The starting design is a 63-residue minibinder with three helices, set against the N-terminal catalytic domain of a Mur ligase protein from a Chloroflexota bacterium.

The target: MRLDELARGAGAVLEGDPEVEITGIAYDSRRVSPGDLFVAVHGLHVDGHHYVGDAVAKGAAAIALERRVEVPKGVAVLRMPSTRIGLAELSAEFYGPVR

The starting design: MEGLRRLMKIFRDILEMSIVSDAARRAFEEFSRAFEELERDDTEETERRQQEAMRRFLEALKQ

Predicted structure:
């Protein structure tokens, strides 16, 4: 699925290449596969924003963020107010039926 | 069905990794029930109920 389609479905602001192909959704940097959109969730115990570099090193094609952090050059970014809500919306768009 | 199973796991993980309202938890339980009904009997009605339950969960998360 194209990154711009995902961004539109989740109401996210896209920075970078809108034509990036997304082949999966990850939210645990240890389980990123090449082509994943990595969603940095600030959870109860772990803040995923600290692991963007790790996710990119594992082949994340794009990164979703709720606050500003350093991102490796050339990696597309989705910005949103809440990555917790955005993870649910992005996943529903990617894995669920589209209206 | 593999996509919906993946989605179910993701929604459950969101509930475990964050503080969510009682409404969101109940909406997830309804989503889980609708998914089980769809697995058991894939009809236009069970598919519609699953989609509606998913929508309610997404809305409840925003509360």
């Amino acid at each position: 699925m194209r990154l711009d389609e995902l961004a539109r479905g989740a109401g996210a602001v896209l920075e970078g290449d809108p034509e990036v192909e997304i082949t999966g959704i990850a939210y645990d940097s240890r389980r990123v596969s090449p082509g994943d959109l990595f969603v940095a969730v600030h959870g109860l115990h772990v803040d995923g924003h600290h692991y963007v570099g790790d996710a990119v090193a594992k082949g994340a094609a794009a990164i979703a963020l709720e606050r500003r952090v350093e991102v490796p050059k050339g990696v597309a970014v989705l910005r949103m107010p809440s990555t917790r809500i955005g993870l649910a919306e992005l996943s529903a768009e990617f894995y669920g039926p589209v209206r | 069905m593999e996509g919906l199973r993946r989605l179910m796991k993701i929604f459950r993980d969101i509930l475990e990794m964050s503080i969510v309202s009682d409404a969101a938890r109940r909406a997830f339980e309804e989503f889980s029930r609708a998914f089980e009904e769809l697995e058991r009997d894939d009809t236009e009605e069970t598919e519609r109920r699953q989609q509606e339950a998913m929508r309610r969960f997404l809305e409840a998360l925003k509360q």

The binder's first helix does most of the touching. Its Leu7, Ile10, Phe11 and Ile14 lie along a target helical face running from Arg84 to Tyr95, while its Asp13, Met17 and Ile19 reach target loops around Tyr27 and Leu44. From the third helix, binder Leu58 and Lys62 meet the target's Glu89 and its neighbors.

All structures and binding outcomes here are computed, and none has been tested at the bench. Each variant is compared with the parent sequence, meaning the best design up to that point.

True or false: the I10E/L61A variant and the parent sequence are predicted to bind about equally? False; the variant is predicted to bind far worse. Binder Ile10 sits among the target's Tyr27, Leu87, Ser91 and Tyr95, while binder Leu61 only grazes the surface. The variant cannot be placed reliably, so its contacts are unknown. Burying a charge in that largely nonpolar patch is the likely problem, though L61A may contribute.

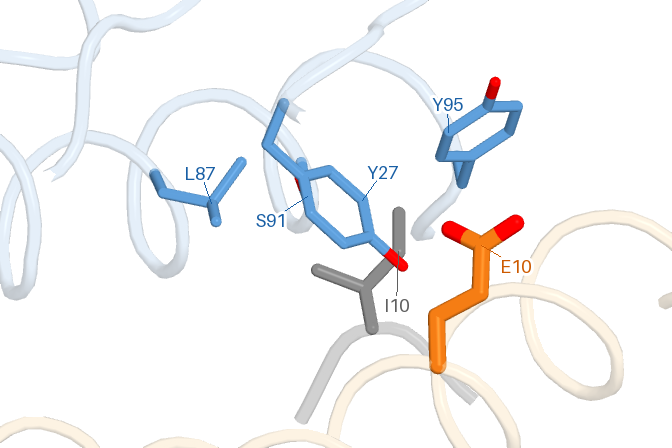
I10E, laid onto the earlier design's pose beside target Tyr27, Leu87, Ser91 and Tyr95, with the old side chain gray, the new one orange and target residues blue. Here and below, any dashes link polar atoms that lie close in one sampled model; the discussion ignores those that don't recur across predictions.

Does predicted binding go up, go down or stay flat after R6L/I10T/V20M? Down. Binder Leu6 still touches target Tyr95 but cannot make arginine's hydrogen bond to the backbone of target Ile25. The smaller, more polar Thr10 loses target Ser91 and Tyr95. Binder Met20 gains the target's Arg84 as binder Ser18 lets go of it, which apparently does not offset the losses.

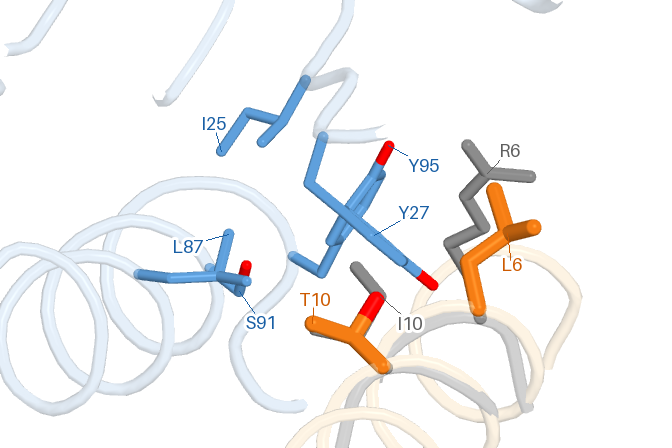
I10T and R6L with target Ile25, Tyr27, Leu87, Ser91 and Tyr95.

Would F11L/R55W/K62M be expected to bind less well than the parent sequence? Yes, it is predicted to bind much more weakly. Binder Leu11 keeps the contact with target Ala88, and position 55 has no lasting contact either way. Binder Met62 still rests on target Ile85, but the salt bridge to target Glu89 is gone, as is binder Leu58's contact there. That makes the lost charge the leading suspect.

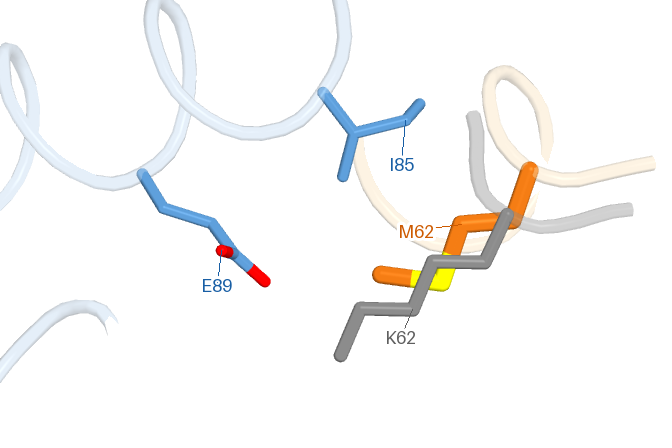
K62M with target Ile85 and Glu89.

What's the verdict on I10V/D42N/M54I? Favorable: predicted binding improves, and this becomes the parent sequence. Binder Val10 gives up target Tyr95 but holds Tyr27, Leu87 and Ser91. Binder position 42 stays clear of the target, and 54 still just brushes its Ala92. Valine resembles threonine in shape without the hydroxyl, so it may suit this nonpolar patch better, but the contacts do not explain the gain or single out an edit.

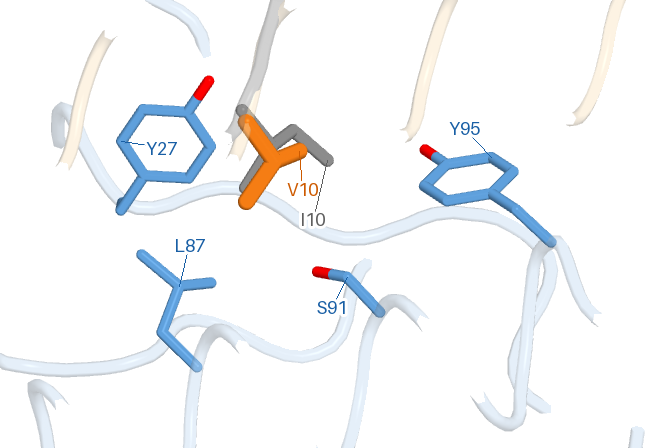
I10V with target Tyr27, Leu87, Ser91 and Tyr95.

If I were ordering L4F/I14V, would it be expected to bind better or worse? Worse; predicted binding drops. Binder Phe4 gains only a glancing touch on target Tyr95, and the shorter Val14 no longer reaches target Ala88. Binder Met17 and Ser18 make new contacts with target Arg84, while binder Met17 and Ile19 lose their hold on target Leu44. A smaller residue at 14 may let this end of the helix shift.

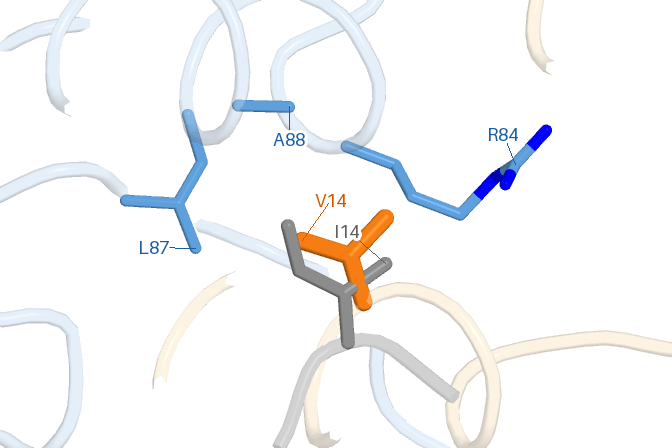
I14V with target Arg84, Leu87 and Ala88.

Relative to the parent sequence, would V10L/V20P/Q51E be expected to raise or lower binding? Lower it, most likely. Binder Leu10 reaches target Tyr95 at the expense of Leu87. Binder Pro20 loses a faint touch on target Arg84, and Glu51 makes no lasting contact. Although binder Leu4 picks up target Gly96, binder Ile19 comes off target Leu44. Either leucine's shape or a proline-stiffened loop could be responsible.

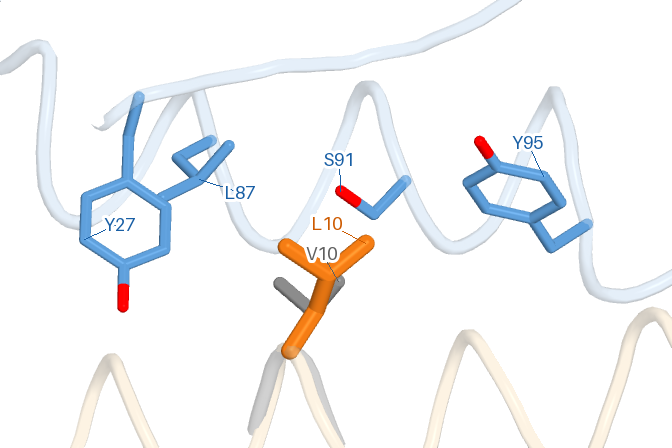
V10L with target Tyr27, Leu87, Ser91 and Tyr95.

Is it true that L7R/I14V/L61M is predicted to bind about as well as the parent sequence? No; it is predicted to bind far worse. Binder Leu7 lies on the target's small Ser91 and Ala92. Arginine leaves Ala92 and stretches to target Tyr95, bonding to its backbone. Binder Val14 again loses target Ala88, while binder Met61 and Ser18 engage target Arg84. The new hydrogen bonds seem a poor trade for close nonpolar packing.

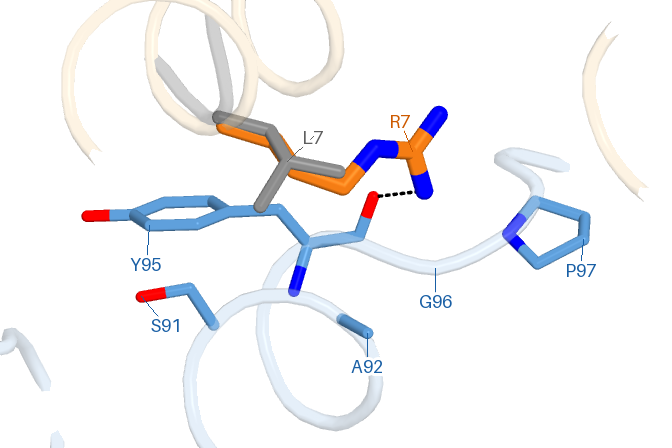
L7R with target Ser91, Ala92, Tyr95, Gly96 and Pro97.

Up, down or flat for modeled binding after L4P/S18T? Up, and both edits are carried forward. Binder Pro4 meets target Val98, where leucine had no regular partner, and proline is often tolerated near the start of a helix. Binder Thr18 rests on target Arg84 as serine did, now with an extra methyl group, while binder Ile14 loses that contact. Either edit could account for the gain.

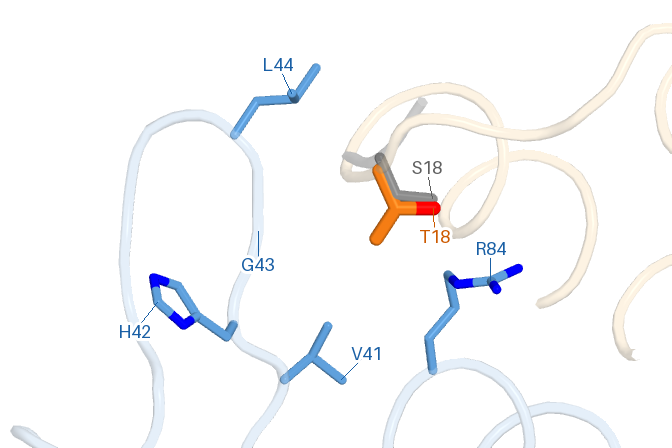
S18T with target Val41, His42, Gly43, Leu44 and Arg84.

Is T43F/K62S expected to bind more weakly than the parent sequence? Yes, a large drop is predicted. Binder position 43 stays off the target with either side chain. Binder Ser62 hardly reaches target Ile85 and cannot form the salt bridge with Glu89; a new contact between binder Ile54 and target Pro97 does not rescue it. Both variants lacking Lys62 fare very poorly, which suggests the charge pair matters, although each carries other edits.

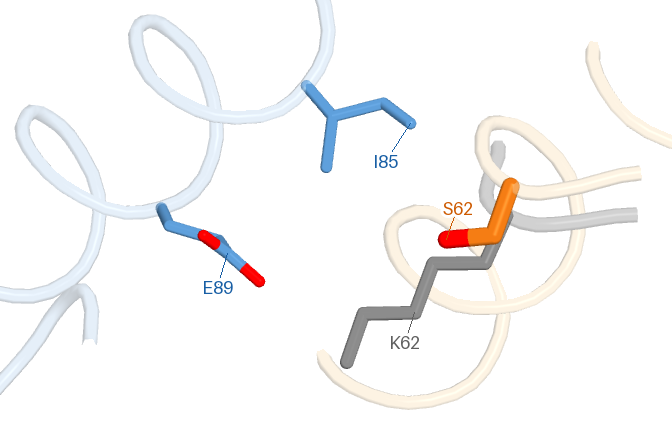
K62S with target Ile85 and Glu89.

What's the verdict on Q50F? Favorable, with stronger predicted binding, so it joins the parent sequence. Gln50, on the binder's third helix, has no lasting contact, whereas phenylalanine lies against target Val98. Next door, binder Gln51 trades its contact with target Pro97 for a hydrogen bond to the Gly96 backbone. This lone edit earns the credit, probably by covering a nonpolar spot at the target's C-terminal end.

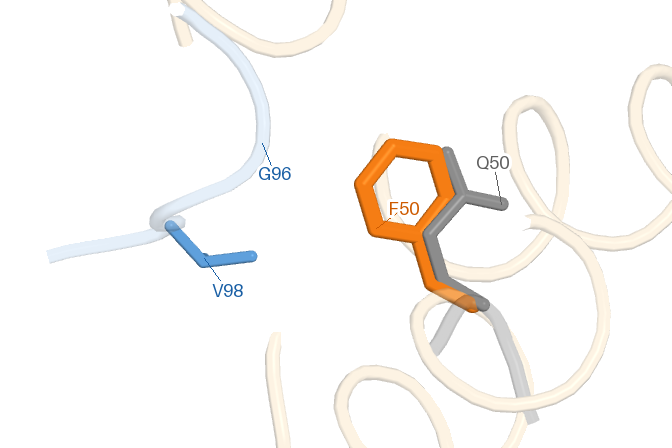
Q50F with target Gly96 and Val98.

Suppose I order N42L: is it expected to bind better or worse? Neither; the prediction is about the same, and the parent sequence stays. Binder Asn42, in a loop, now skims target Val98, and leucine makes fuller contact. Perhaps binder Phe50 already supplies most of what that spot offers.

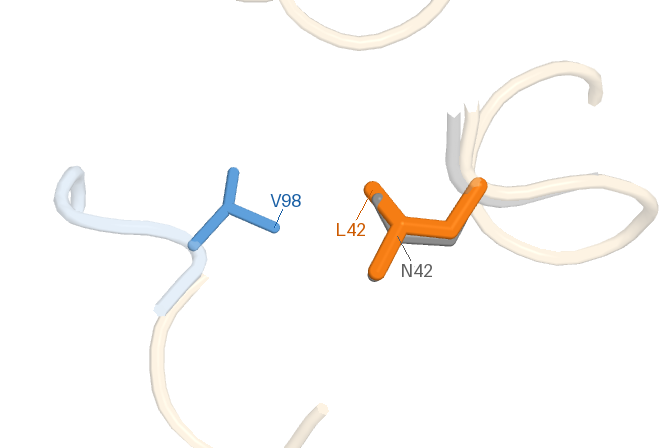
N42L with target Val98.

Would N42T be expected to raise or lower binding? Neither; predicted binding is unchanged, and the edit is not kept. Threonine skims target Val98 just as asparagine does. This edge position on the binder seems to accept polar and nonpolar side chains alike.

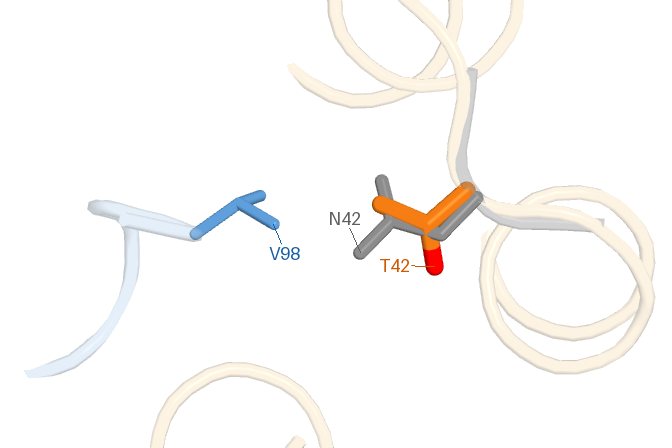
N42T with target Val98.

True or false: D13A/I14L is predicted to bind about as well as the parent sequence? True, so the parent sequence stands. Binder Ala13 still touches target Tyr27 but loses the hydrogen bond, and binder Val10 slips off that ring. Binder Leu14 keeps target Leu87 and Ala88 and adds Arg84. Either the hydrogen bond is worth little or leucine makes up for it.

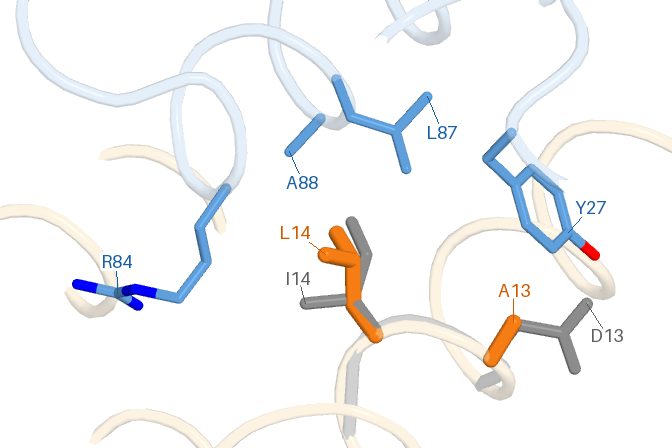
I14L and D13A with target Tyr27, Arg84, Leu87 and Ala88.

After K9R/I19F, is computed binding up, down or flat? Flat, and neither edit is kept. Binder Arg9, like lysine, only brushes target Tyr27. Binder Phe19 exchanges isoleucine's firm contact with target Leu44 for light touches on Leu44 and Arg84. A backbone hydrogen bond also appears between binder Leu61 and target Arg84, with no evident net benefit.

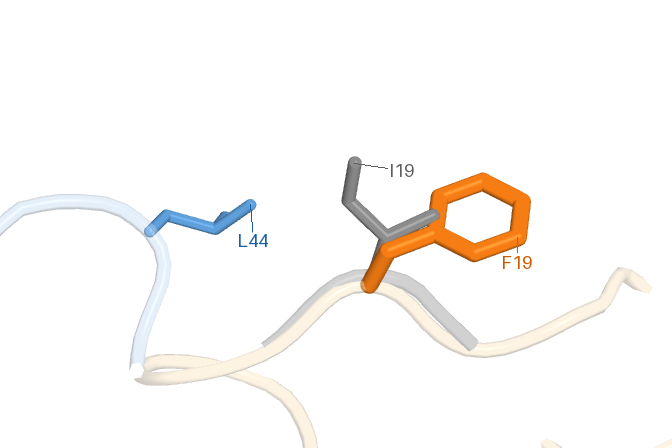
I19F with target Leu44.

Would G3S/L58Q/L61I be expected to bind less well than the parent sequence? Yes, predicted binding is weaker. Binder Gln58 abandons target Ala88 and Glu89 for Ala92, and binder Leu38 loses target Val98. There are gains too: binder Ser3 and Leu7 meet target Tyr95, and binder Ile61 settles on target Arg84 and Ile85, with a backbone hydrogen bond to Arg84. Putting a polar amide in place of Leu58 plausibly outweighs them.

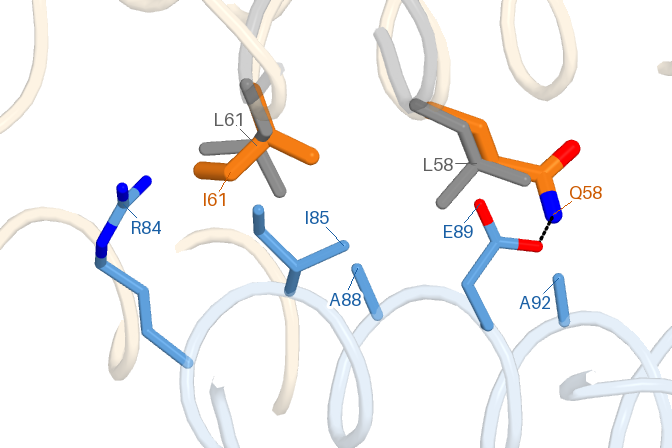
L58Q and L61I with target Arg84, Ile85, Ala88, Glu89 and Ala92.

What's the verdict on I19F alone? Neutral: predicted binding is unchanged, and isoleucine stays. The ring again touches the target's Leu44 and Arg84 only lightly. This binder loop position appears to tolerate extra bulk without profiting from it.

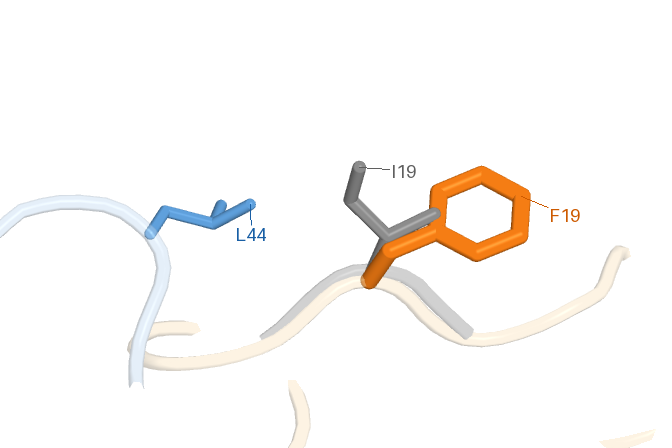
I19F with target Leu44.

If I order F50V, is it expected to bind better or worse? Worse; predicted binding falls. Binder Val50 loses the contact with target Val98, and a backbone hydrogen bond from binder Leu61 to target Arg84 does not compensate. Since valine is also nonpolar, phenylalanine's advantage seems to depend on its reach.

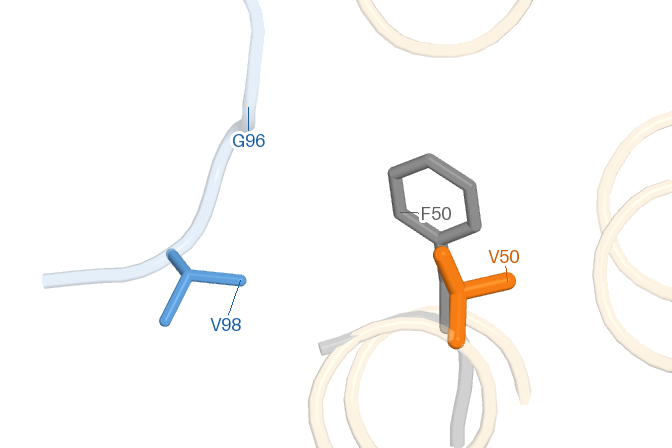
F50V with target Gly96 and Val98.

Compared with the parent sequence, would F11L/D13N/I14F be expected to raise or lower binding? Lower it, most likely. Binder Leu11 keeps target Ala88, and binder Asn13 preserves the hydrogen bond to target Tyr27. Binder Phe14, however, leaves target Leu87 and Ala88 for Arg84, suggesting that the ring fits poorly there. F11L appears only in variants predicted to be weaker, so it may share the blame.

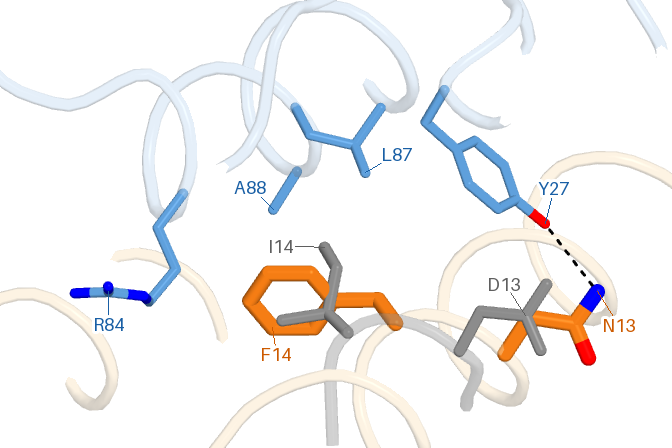
I14F and D13N with target Tyr27, Arg84, Leu87 and Ala88.

The best design overall carries L4P/I10V/S18T/D42N/Q50F/M54I. It is predicted to bind far better than the start, with a confidently modeled interface.

Its sequence: MEGPRRLMKVFRDILEMTIVSDAARRAFEEFSRAFEELERDNTEETERRFQEAIRRFLEALKQ

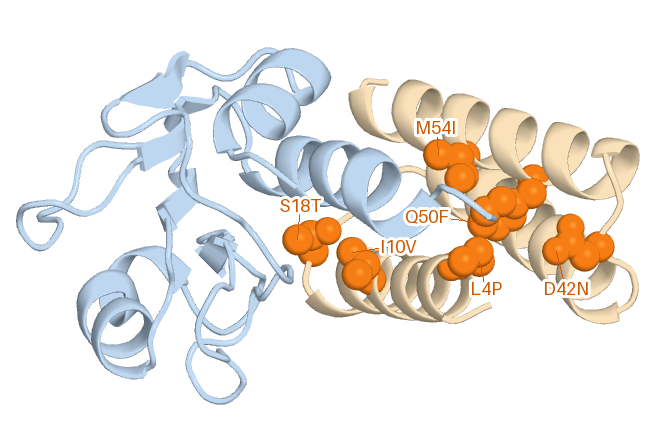
The final complex, with the target pale blue, the binder pale orange and side chains that differ from the start shown as orange spheres.

What does this target want? The predictions favor well-fitted nonpolar side chains along its helical face: binder Leu7 over target Ser91 and Ala92, a branched valine at binder position 10 between target Tyr27 and Leu87, isoleucine or leucine at 14, and binder Phe11 and Leu58 against target Ala88. Around that core, they favor binder Lys62 paired with target Glu89, a large hydrophobic residue at 50 to reach target Val98, and binder Met17 and Ile19 holding the target's Leu44 loop. Binder positions 19 and 42 leave room for substitution.

The predictions argue against charged or polar residues at binder positions 7, 10 and 58, valine or phenylalanine at 14, a short side chain at 50, and losing the positive charge at 62. The case at 50 is the firmest, because it rests on single edits; the other warnings are inferred from variants with several changes at once.